A binder for a partly hydrophobic helical surface has to cover the exposed nonpolar side chains while accommodating the charged and polar groups around them. This was the problem posed by the anti-sigma factor antagonist from Streptosporangiaceae, for which an 84-residue minibinder was varied step by step. All structures and changes in binding were predicted by computation, and none was confirmed by measurement.

The target sequence, possibly a single domain of the protein, was: MPSLQVLTDRHDPYVVITVLGDVDATTIGVLQEQVEIAQRISSHLLFDLAGMTFMDSAGIRVLLDAYHHARANQGTVAVCSPRPSPRKVMELVGLTGYIPVHASLTEALTS

The starting binder was: QGDYDAKLTDFTDDTAKLTVTDENGNVYTADITYDEKTQILTANVTDANGNKRTLKLKVEPDEDYDTRMLIALSLLPVIKEMLQ

The two are predicted to dock like this:
């Protein structure tokens, strides 16, 4: 089985990007490809991280680049359901000051 | 890679303080200095028993990261080392 699966789904006005597995330098290409697809569909991206088991600086880079891209295109980026360790990484690096973090997908979609 | 809590505080342009608490409640601190000319980040670590050590790593600047984010991302391997 691949170490990372990334799925996209439309929930207008958002595209939800579901991440399953580990995000690191060896898997980042899979995530980046799906982000680029999502960006062609909507300027409003929502990353569902409930299934993401690990994230390093490669993942942080992709999220930050997605944030800057969305801002340049009058859109938004948000995240939902990060597990405790990825959440702590995001908080430590200050990404949570740029990107809203929701407790669940339902909360993010109804906010 | 056990659970931990980590905070960076007391930021200046090139310094910060790292506080890490492991899952057992042990507290580690580090005084962080980054020298842009040498591109060396220095972490002066005090472990939960008061033992001190110095960790150094080379950190290349990145135009997409501000100084705080650059320091914080570079400290992920330092935190791993502190928790061993």
């Amino acid at each position: 089985m691949p170490s990372l699966q990334v799925l996209t789904d439309r929930h207008d006005p958002y595209v939800v990007i579901t991440v399953l597995g580990d995000v690191d330098a060896t898997t980042i290409g899979v995530l980046q490809e799906q982000v680029e697809i999502a960006q062609r569909i909507s300027s409003h991206l929502l990353f569902d991280l409930a299934g993401m088991t690990f994230m390093d600086s490669a993942g942080i880079r992709v999220l930050l680049d997605a944030y800057h891209h969305a801002r340049a295109n009058q859109g938004t980026v948000a995240v939902c359901s990060p597990r405790p360790s990825p959440r702590k990484v995001m908080e430590l690096v200050g990404l949570t000051g740029y990107i809203p973090v929701h407790a669940s997908l339902t909360e993010a979609l109804t906010s | 890679q056990g659970d931990y809590d980590a905070k960076l505080t007391d930021f200046t342009d090139d310094t910060a303080k790292l506080t890490v608490t492991d899952e057992n409640g042990n507290v580690y601190t580090a005084d962080i200095t980054y020298d842009e000319k040498t591109q060396i980040l220095t972490a002066n670590v005090t472990d939960a028993n008061g033992n001190k050590r110095t960790l150094k790593l080379k950190v290349e600047p990145d135009e997409d990261y501000d100084t705080r984010m650059l320091i914080a991302l570079s400290l992920l391997p330092v935190i791993k080392e502190m928790l061993q």

In the starting model, binder Ala6 and Leu8, on the first strand, rested against target Leu92. The binder's helix laid Met69, Ala72, Leu73 and Leu76 across a patch that included target Ile60, Val89, Leu92 and Val93, while the preceding loop met target Arg61. Each variant was made from the best design so far, called the working design, and compared with it.

The first step, L8F, gave what was probably a weaker binder than the starting design. Binder Leu8 had packed against target Leu92, and with phenylalanine there the complex could not be modelled reliably. The rigid ring may have fitted poorly where an aliphatic chain had sat.

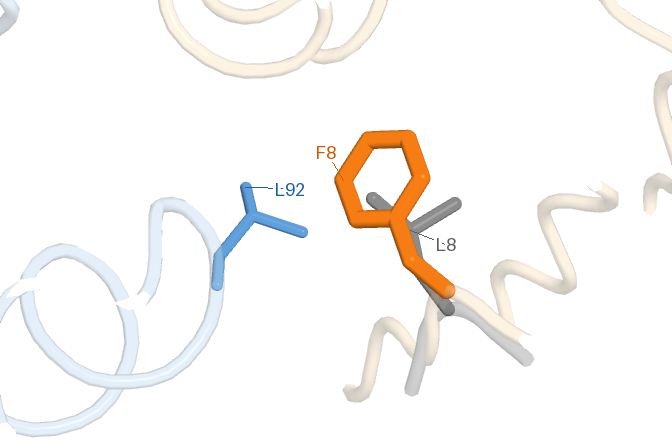
L8F beside target Leu92, with the old side chain in gray, the new one in orange and target residues in blue. These views use one predicted model apiece and draw its polar contacts as dashes; some don't hold up in repeat predictions, and the text doesn't count them.

With M69A and L76V together, the predicted interaction suffered. Binder Met69 had reached target Val93, Leu95 and Tyr98, and binder Leu76 had covered target Val89. Both changes shortened helix side chains and plausibly left nonpolar surface uncovered, but no dependable arrangement emerged to show which mattered.

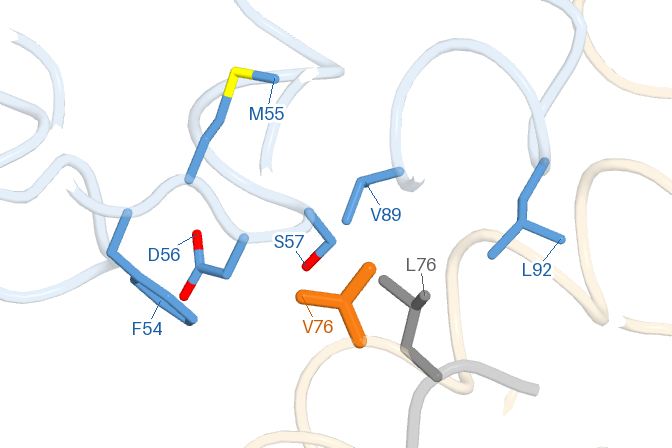
L76V with target Phe54, Met55, Asp56, Ser57, Val89 and Leu92.

When the binder took on R68F and M69Y, its engagement was likely impaired. Binder Arg68 had only grazed target Leu92 and Gly94, whereas Met69 lay well within the interface. Adjacent aromatic rings may have been hard to accommodate, although the variant's placement was too uncertain to say.

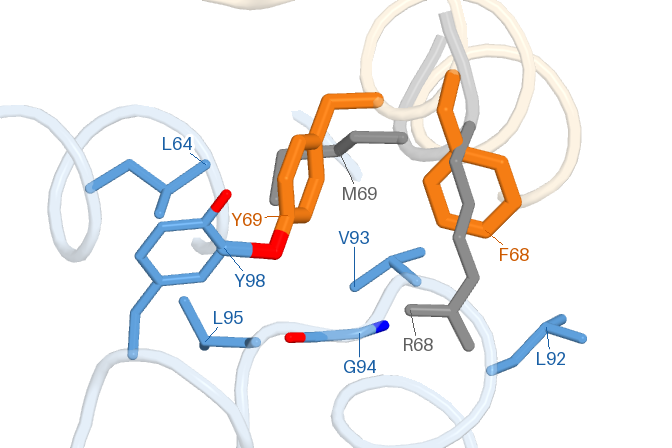
R68F and M69Y with target Leu64, Leu92, Val93, Gly94, Leu95 and Tyr98.

The variant carrying A72W and L73Y was predicted to bind less strongly than the working design. Binder Ala72 had sat against target Leu92 and Val93, and binder Leu73 against target Ser57, Ile60 and Val93. No reliable complex was obtained, perhaps because the added bulk held the helix away from the target.

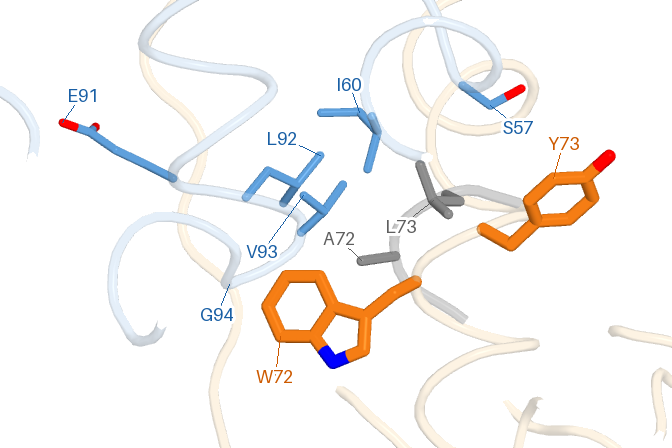
A72W and L73Y, superimposed on the earlier pose, with target Ser57, Ile60, Glu91, Leu92, Val93 and Gly94.

The combination of L18M and D62E was computed to be harmful to binding. Binder Leu18, on the second strand, had brushed target Leu92, and binder Asp62, in the loop, had formed a salt bridge with target Arg61. Both changes were conservative, and the uncertain model offered no explanation.

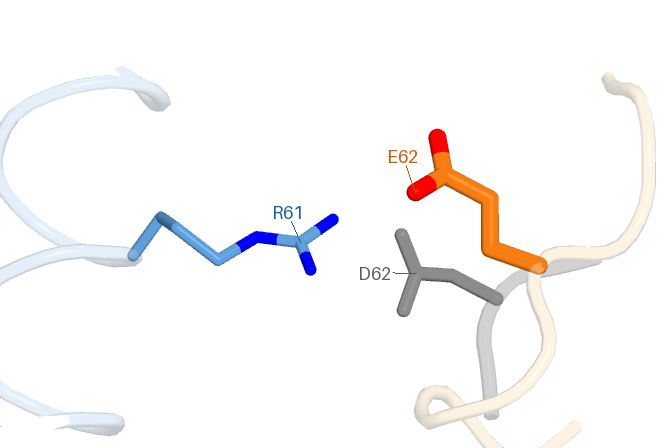
D62E, superimposed on the earlier pose, with target Arg61.

The binder carrying L8M showed a predicted loss of affinity. Methionine kept the position facing target Leu92 nonpolar, yet the binder could not be placed with confidence. An unbranched, flexible chain may have made a less well-defined contact than leucine.

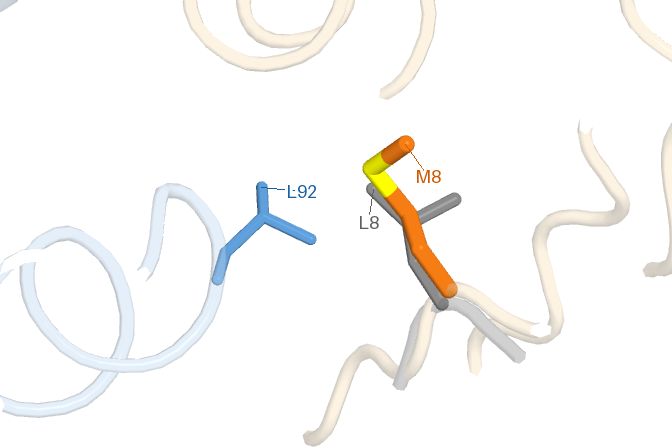
L8M beside target Leu92.

The L73R variant was probably a weaker binder than the working design. It put a positive charge where binder Leu73 had covered target Ile60 and Val93, close to target Arg61. Burial of that charge, or repulsion, could account for the result, though no trustworthy model showed either.

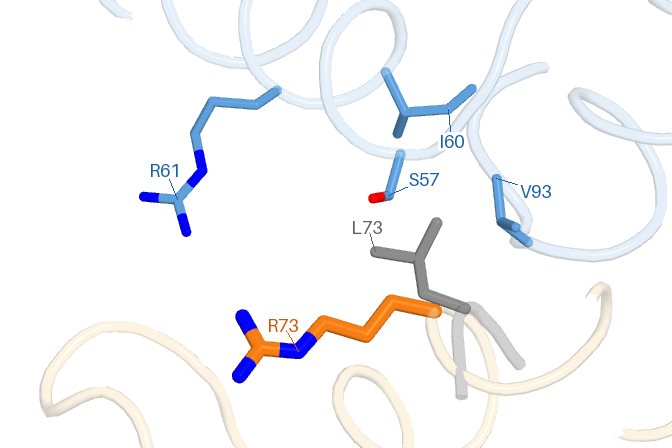
L73R, superimposed on the earlier pose, with target Ser57, Ile60, Arg61 and Val93.

With M69A alone, the modelled interaction suffered, and the binder's position was again uncertain. A methyl group could hardly replace methionine's reach toward target Val93, Leu95 and Tyr98. This change was thus unfavorable even without L76V, whose own effect remained unknown. The starting sequence was still the working design.

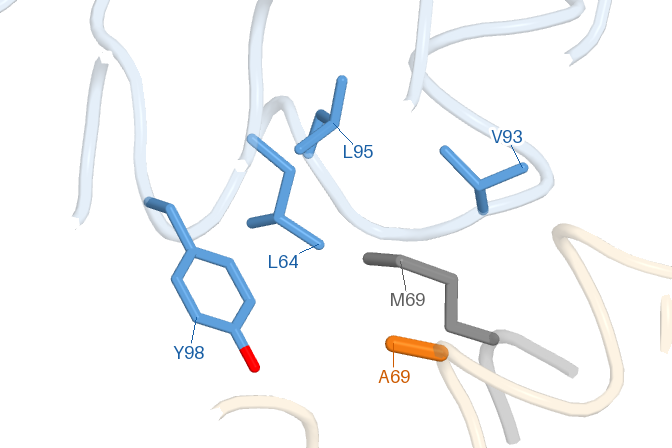
M69A with target Leu64, Val93, Leu95 and Tyr98.

Once the binder took on D64L and P77D, its engagement was likely enhanced. Binder Asp64, in the loop, had paired with target Arg61 but had also lain near the like charge of target Asp65. Leucine removed both interactions, packed against target His68 and hydrogen-bonded to it through the backbone. In the helix, binder Pro77 had made no persistent contact, whereas aspartate formed a hydrogen bond with target Ser57.

Other contacts shifted too. Binder Tyr65 gained hydrogen bonds to target Asp65 and the backbone of target Arg61, though it no longer packed on the latter, and binder Leu76 reached target Ser57. The hydrogen bonds from binder Tyr4 to target Lys88 and from binder Asp66 to target Tyr98 were lost. Relief of repulsion and the new contacts may each have helped, but the changes were never separated. Both were carried forward.

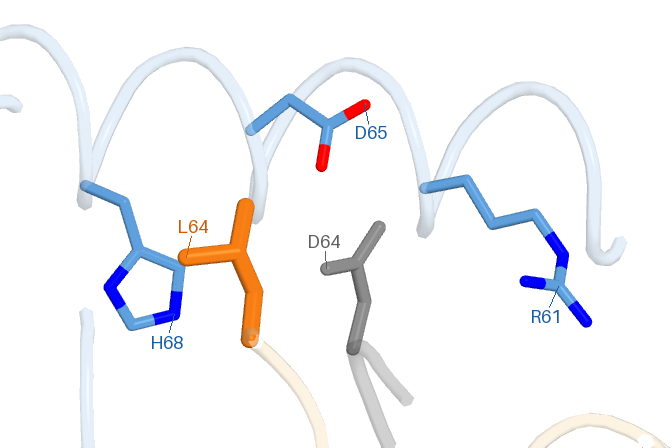
D64L with target Arg61, Asp65 and His68.

The G2R variant was predicted to bind far more strongly than the working design. Binder Gly2, near the amino terminus, had held no lasting contact. Arginine formed a salt bridge with target Asp22, packed on target Phe54 and made a backbone hydrogen bond to target Ser85, while binder Tyr65 settled against target His68. A long side chain ending in a positive charge apparently suited an aromatic surface with a carboxylate beside it. G2R was kept.

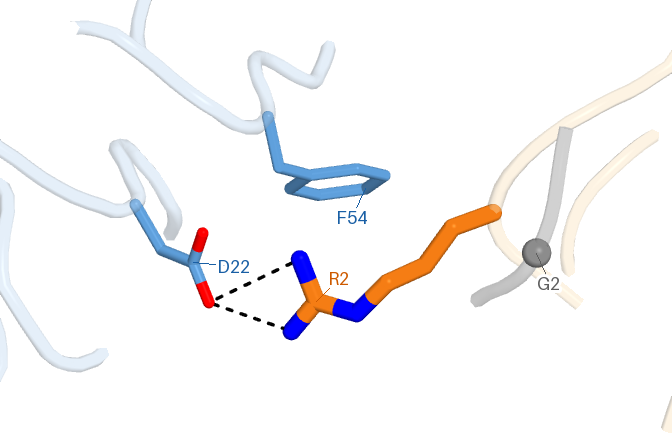
G2R with target Asp22 and Phe54.

The next change, Y65L, was computed to be harmful to binding. Binder Tyr65 had packed on target Leu64 and His68 and hydrogen-bonded to target Asp65. Leucine retained only the contact with target Leu64, suggesting that the ring and its hydroxyl were useful in this design. Tyrosine stayed.

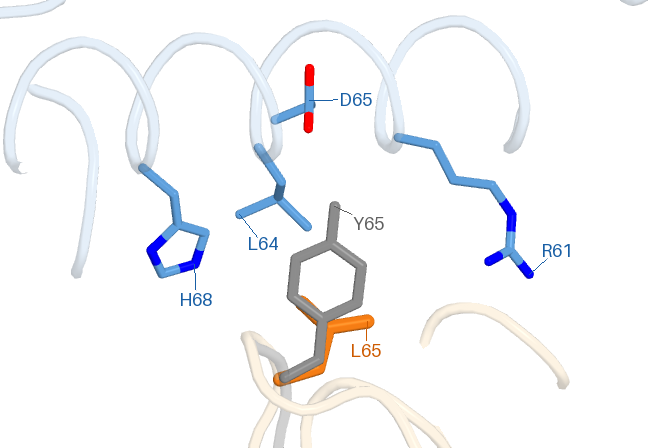
Y65L with target Arg61, Leu64, Asp65 and His68.

The binder carrying L73I showed a predicted gain in affinity and became the working design. Before and after, this helix position packed on target Ile60 and Arg61, so the contacts did not explain the gain. A subtly better fit was possible, consistent with a site suited to a compact aliphatic group rather than arginine.

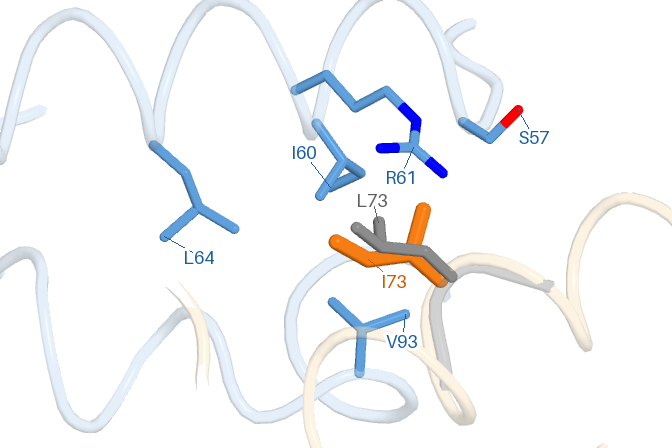
L73I with target Ser57, Ile60, Arg61, Leu64 and Val93.

The L8I variant was probably stronger than the working design and was adopted. Isoleucine packed on target Leu92 as leucine had, and the backbone hydrogen bond from binder Tyr4 to target Lys88 returned. Side chains branched at the beta carbon favor strands, so isoleucine may have steadied this edge of the binder in a way that leucine, methionine and phenylalanine did not.

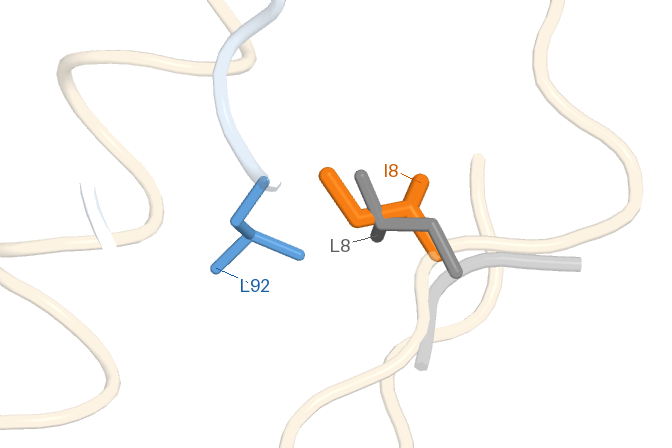
L8I beside target Leu92.

With A6K, the predicted interaction suffered severely. Lysine still touched target Leu92, as binder Ala6 had, but target Lys88 lost both its salt bridge with binder Asp3 and its hydrogen bond with binder Tyr4. The longer, positively charged side chain may have repelled that lysine or displaced the binder's amino-terminal segment.

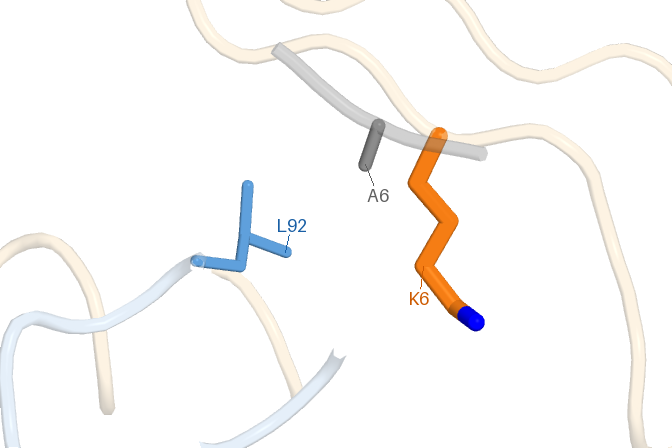
A6K beside target Leu92.

When the binder took on N26D and E36P, its engagement was likely preserved. Neither position, on the third strand and in a loop respectively, made sustained contact with the target before or after. The pair was not retained.

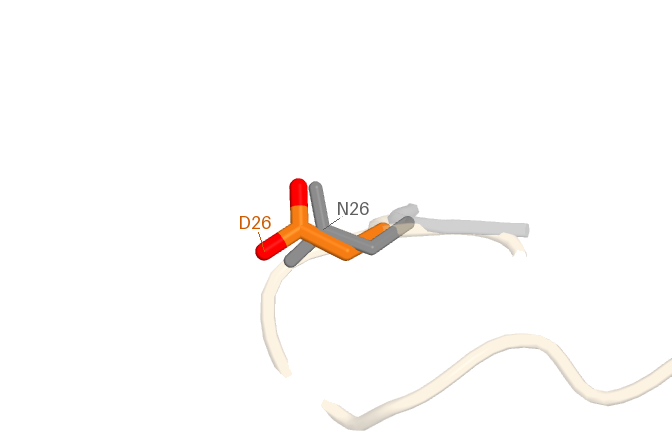
N26D, with no target residue near enough to be drawn.

Y65L was then tried on the working design that now contained Ile8 and Ile73, and the variant was predicted to bind about as strongly. Leucine gave up tyrosine's packing and its hydrogen bonds to target Asp65, only skimming target Arg61 and Leu64, and binder Tyr4 lost its bond to target Lys88. The contacts did not explain why these losses were tolerated, though the value of tyrosine seemed to depend on the rest of the binder. It was left in place.

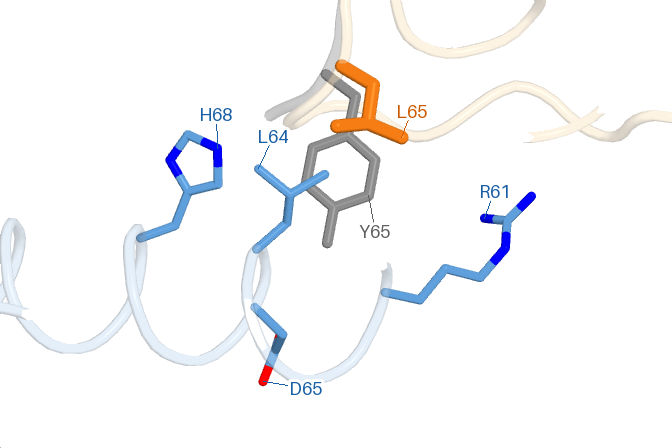
Y65L with target Arg61, Leu64, Asp65 and His68.

For binding, E63P was computed to be largely inconsequential. Neither glutamate nor proline at this binder loop position engaged the target consistently, and the loop apparently tolerated the more restricted backbone. The change was not adopted.

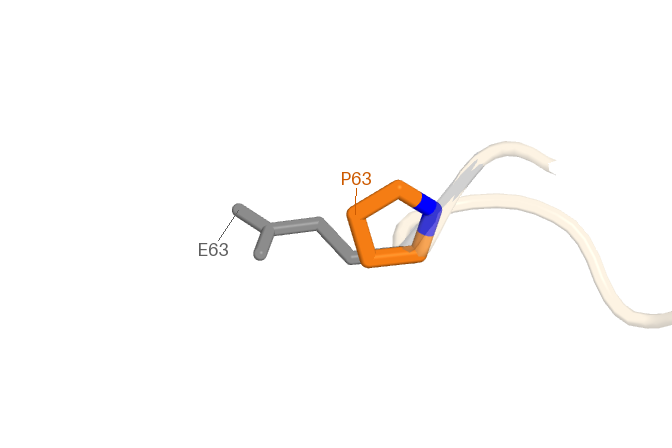
E63P, with no target residue near enough to be drawn.

The binder carrying S74G showed a large predicted loss of affinity. Binder Ser74 had made only glancing contact with target Arg61, and glycine made no stable contact. Binder Tyr65 shifted from target His68 toward Arg61, and binder Tyr4 lost its bond to target Lys88. Since so little direct contact was removed, glycine may have acted by loosening the helix.

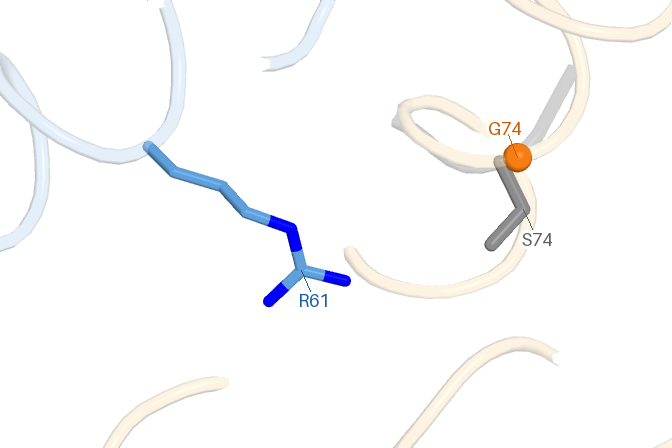
S74G beside target Arg61.

The variant combining I8F and Y65R was probably a far weaker binder than the working design. Phenylalanine still packed on target Leu92, but arginine kept none of tyrosine's contacts with target Leu64, Asp65 and His68. Either change could have contributed, since phenylalanine had also been unfavorable in the starting design. Neither was kept.

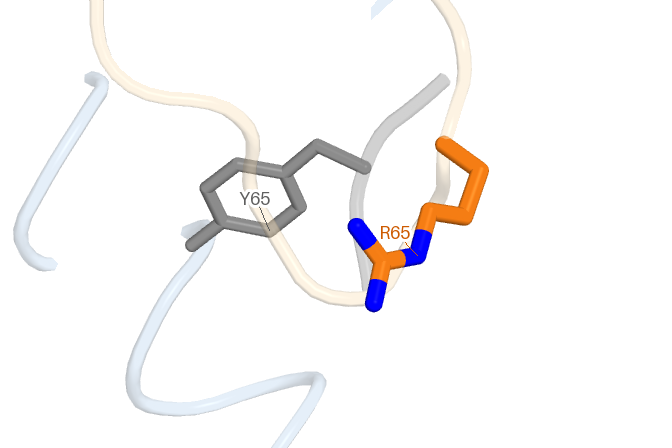
Y65R, with the previous binder superimposed on the new pose and no target residue near enough to be drawn.

The best design overall carried G2R, L8I, D64L, L73I and P77D. It had a confidently modelled interface and was predicted to bind far better than the starting design.

Its sequence was: QRDYDAKITDFTDDTAKLTVTDENGNVYTADITYDEKTQILTANVTDANGNKRTLKLKVEPDELYDTRMLIAISLLDVIKEMLQ

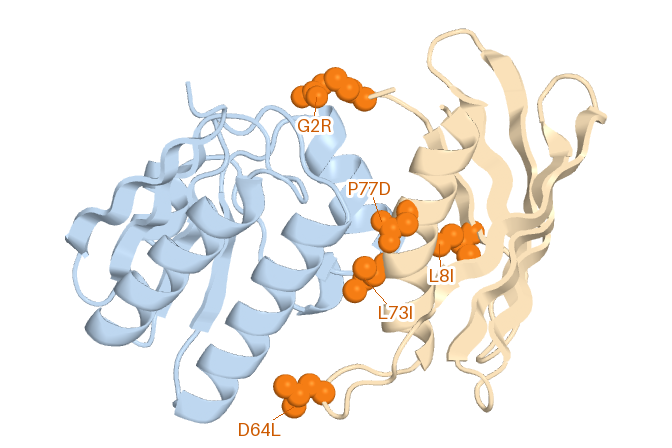
The final complex, with the target in pale blue, the binder in pale orange and side chains differing from the start as orange spheres.

Taken together, the predictions favored a closely fitted nonpolar center with polar anchors around it. On the binder's helix, Met69 reached target Leu64 and Tyr98, Ala72 met target Val93, Ile73 packed on target Ile60 and Arg61, and Leu76 covered target Val89 and Val93. On the strand, small Ala6 and beta-branched Ile8 suited target Leu92. At the edges, binder Arg2, spanning target Asp22 and Phe54, gave the largest predicted gain, while binder Asp3 and Asp5 paired with target Lys88. Binder Leu64 against target His68 and binder Asp77 against target Ser57 were favored as a pair, and binder Tyr65 was never bettered, although leucine matched it in one setting.

The predictions disfavored positive charge at binder positions 6 and 73, phenylalanine or methionine at position 8, truncation of Met69, and glycine at position 74. They also weighed against paired aromatic replacements on the helix face, where the target appeared to prefer aliphatic side chains of the appropriate length.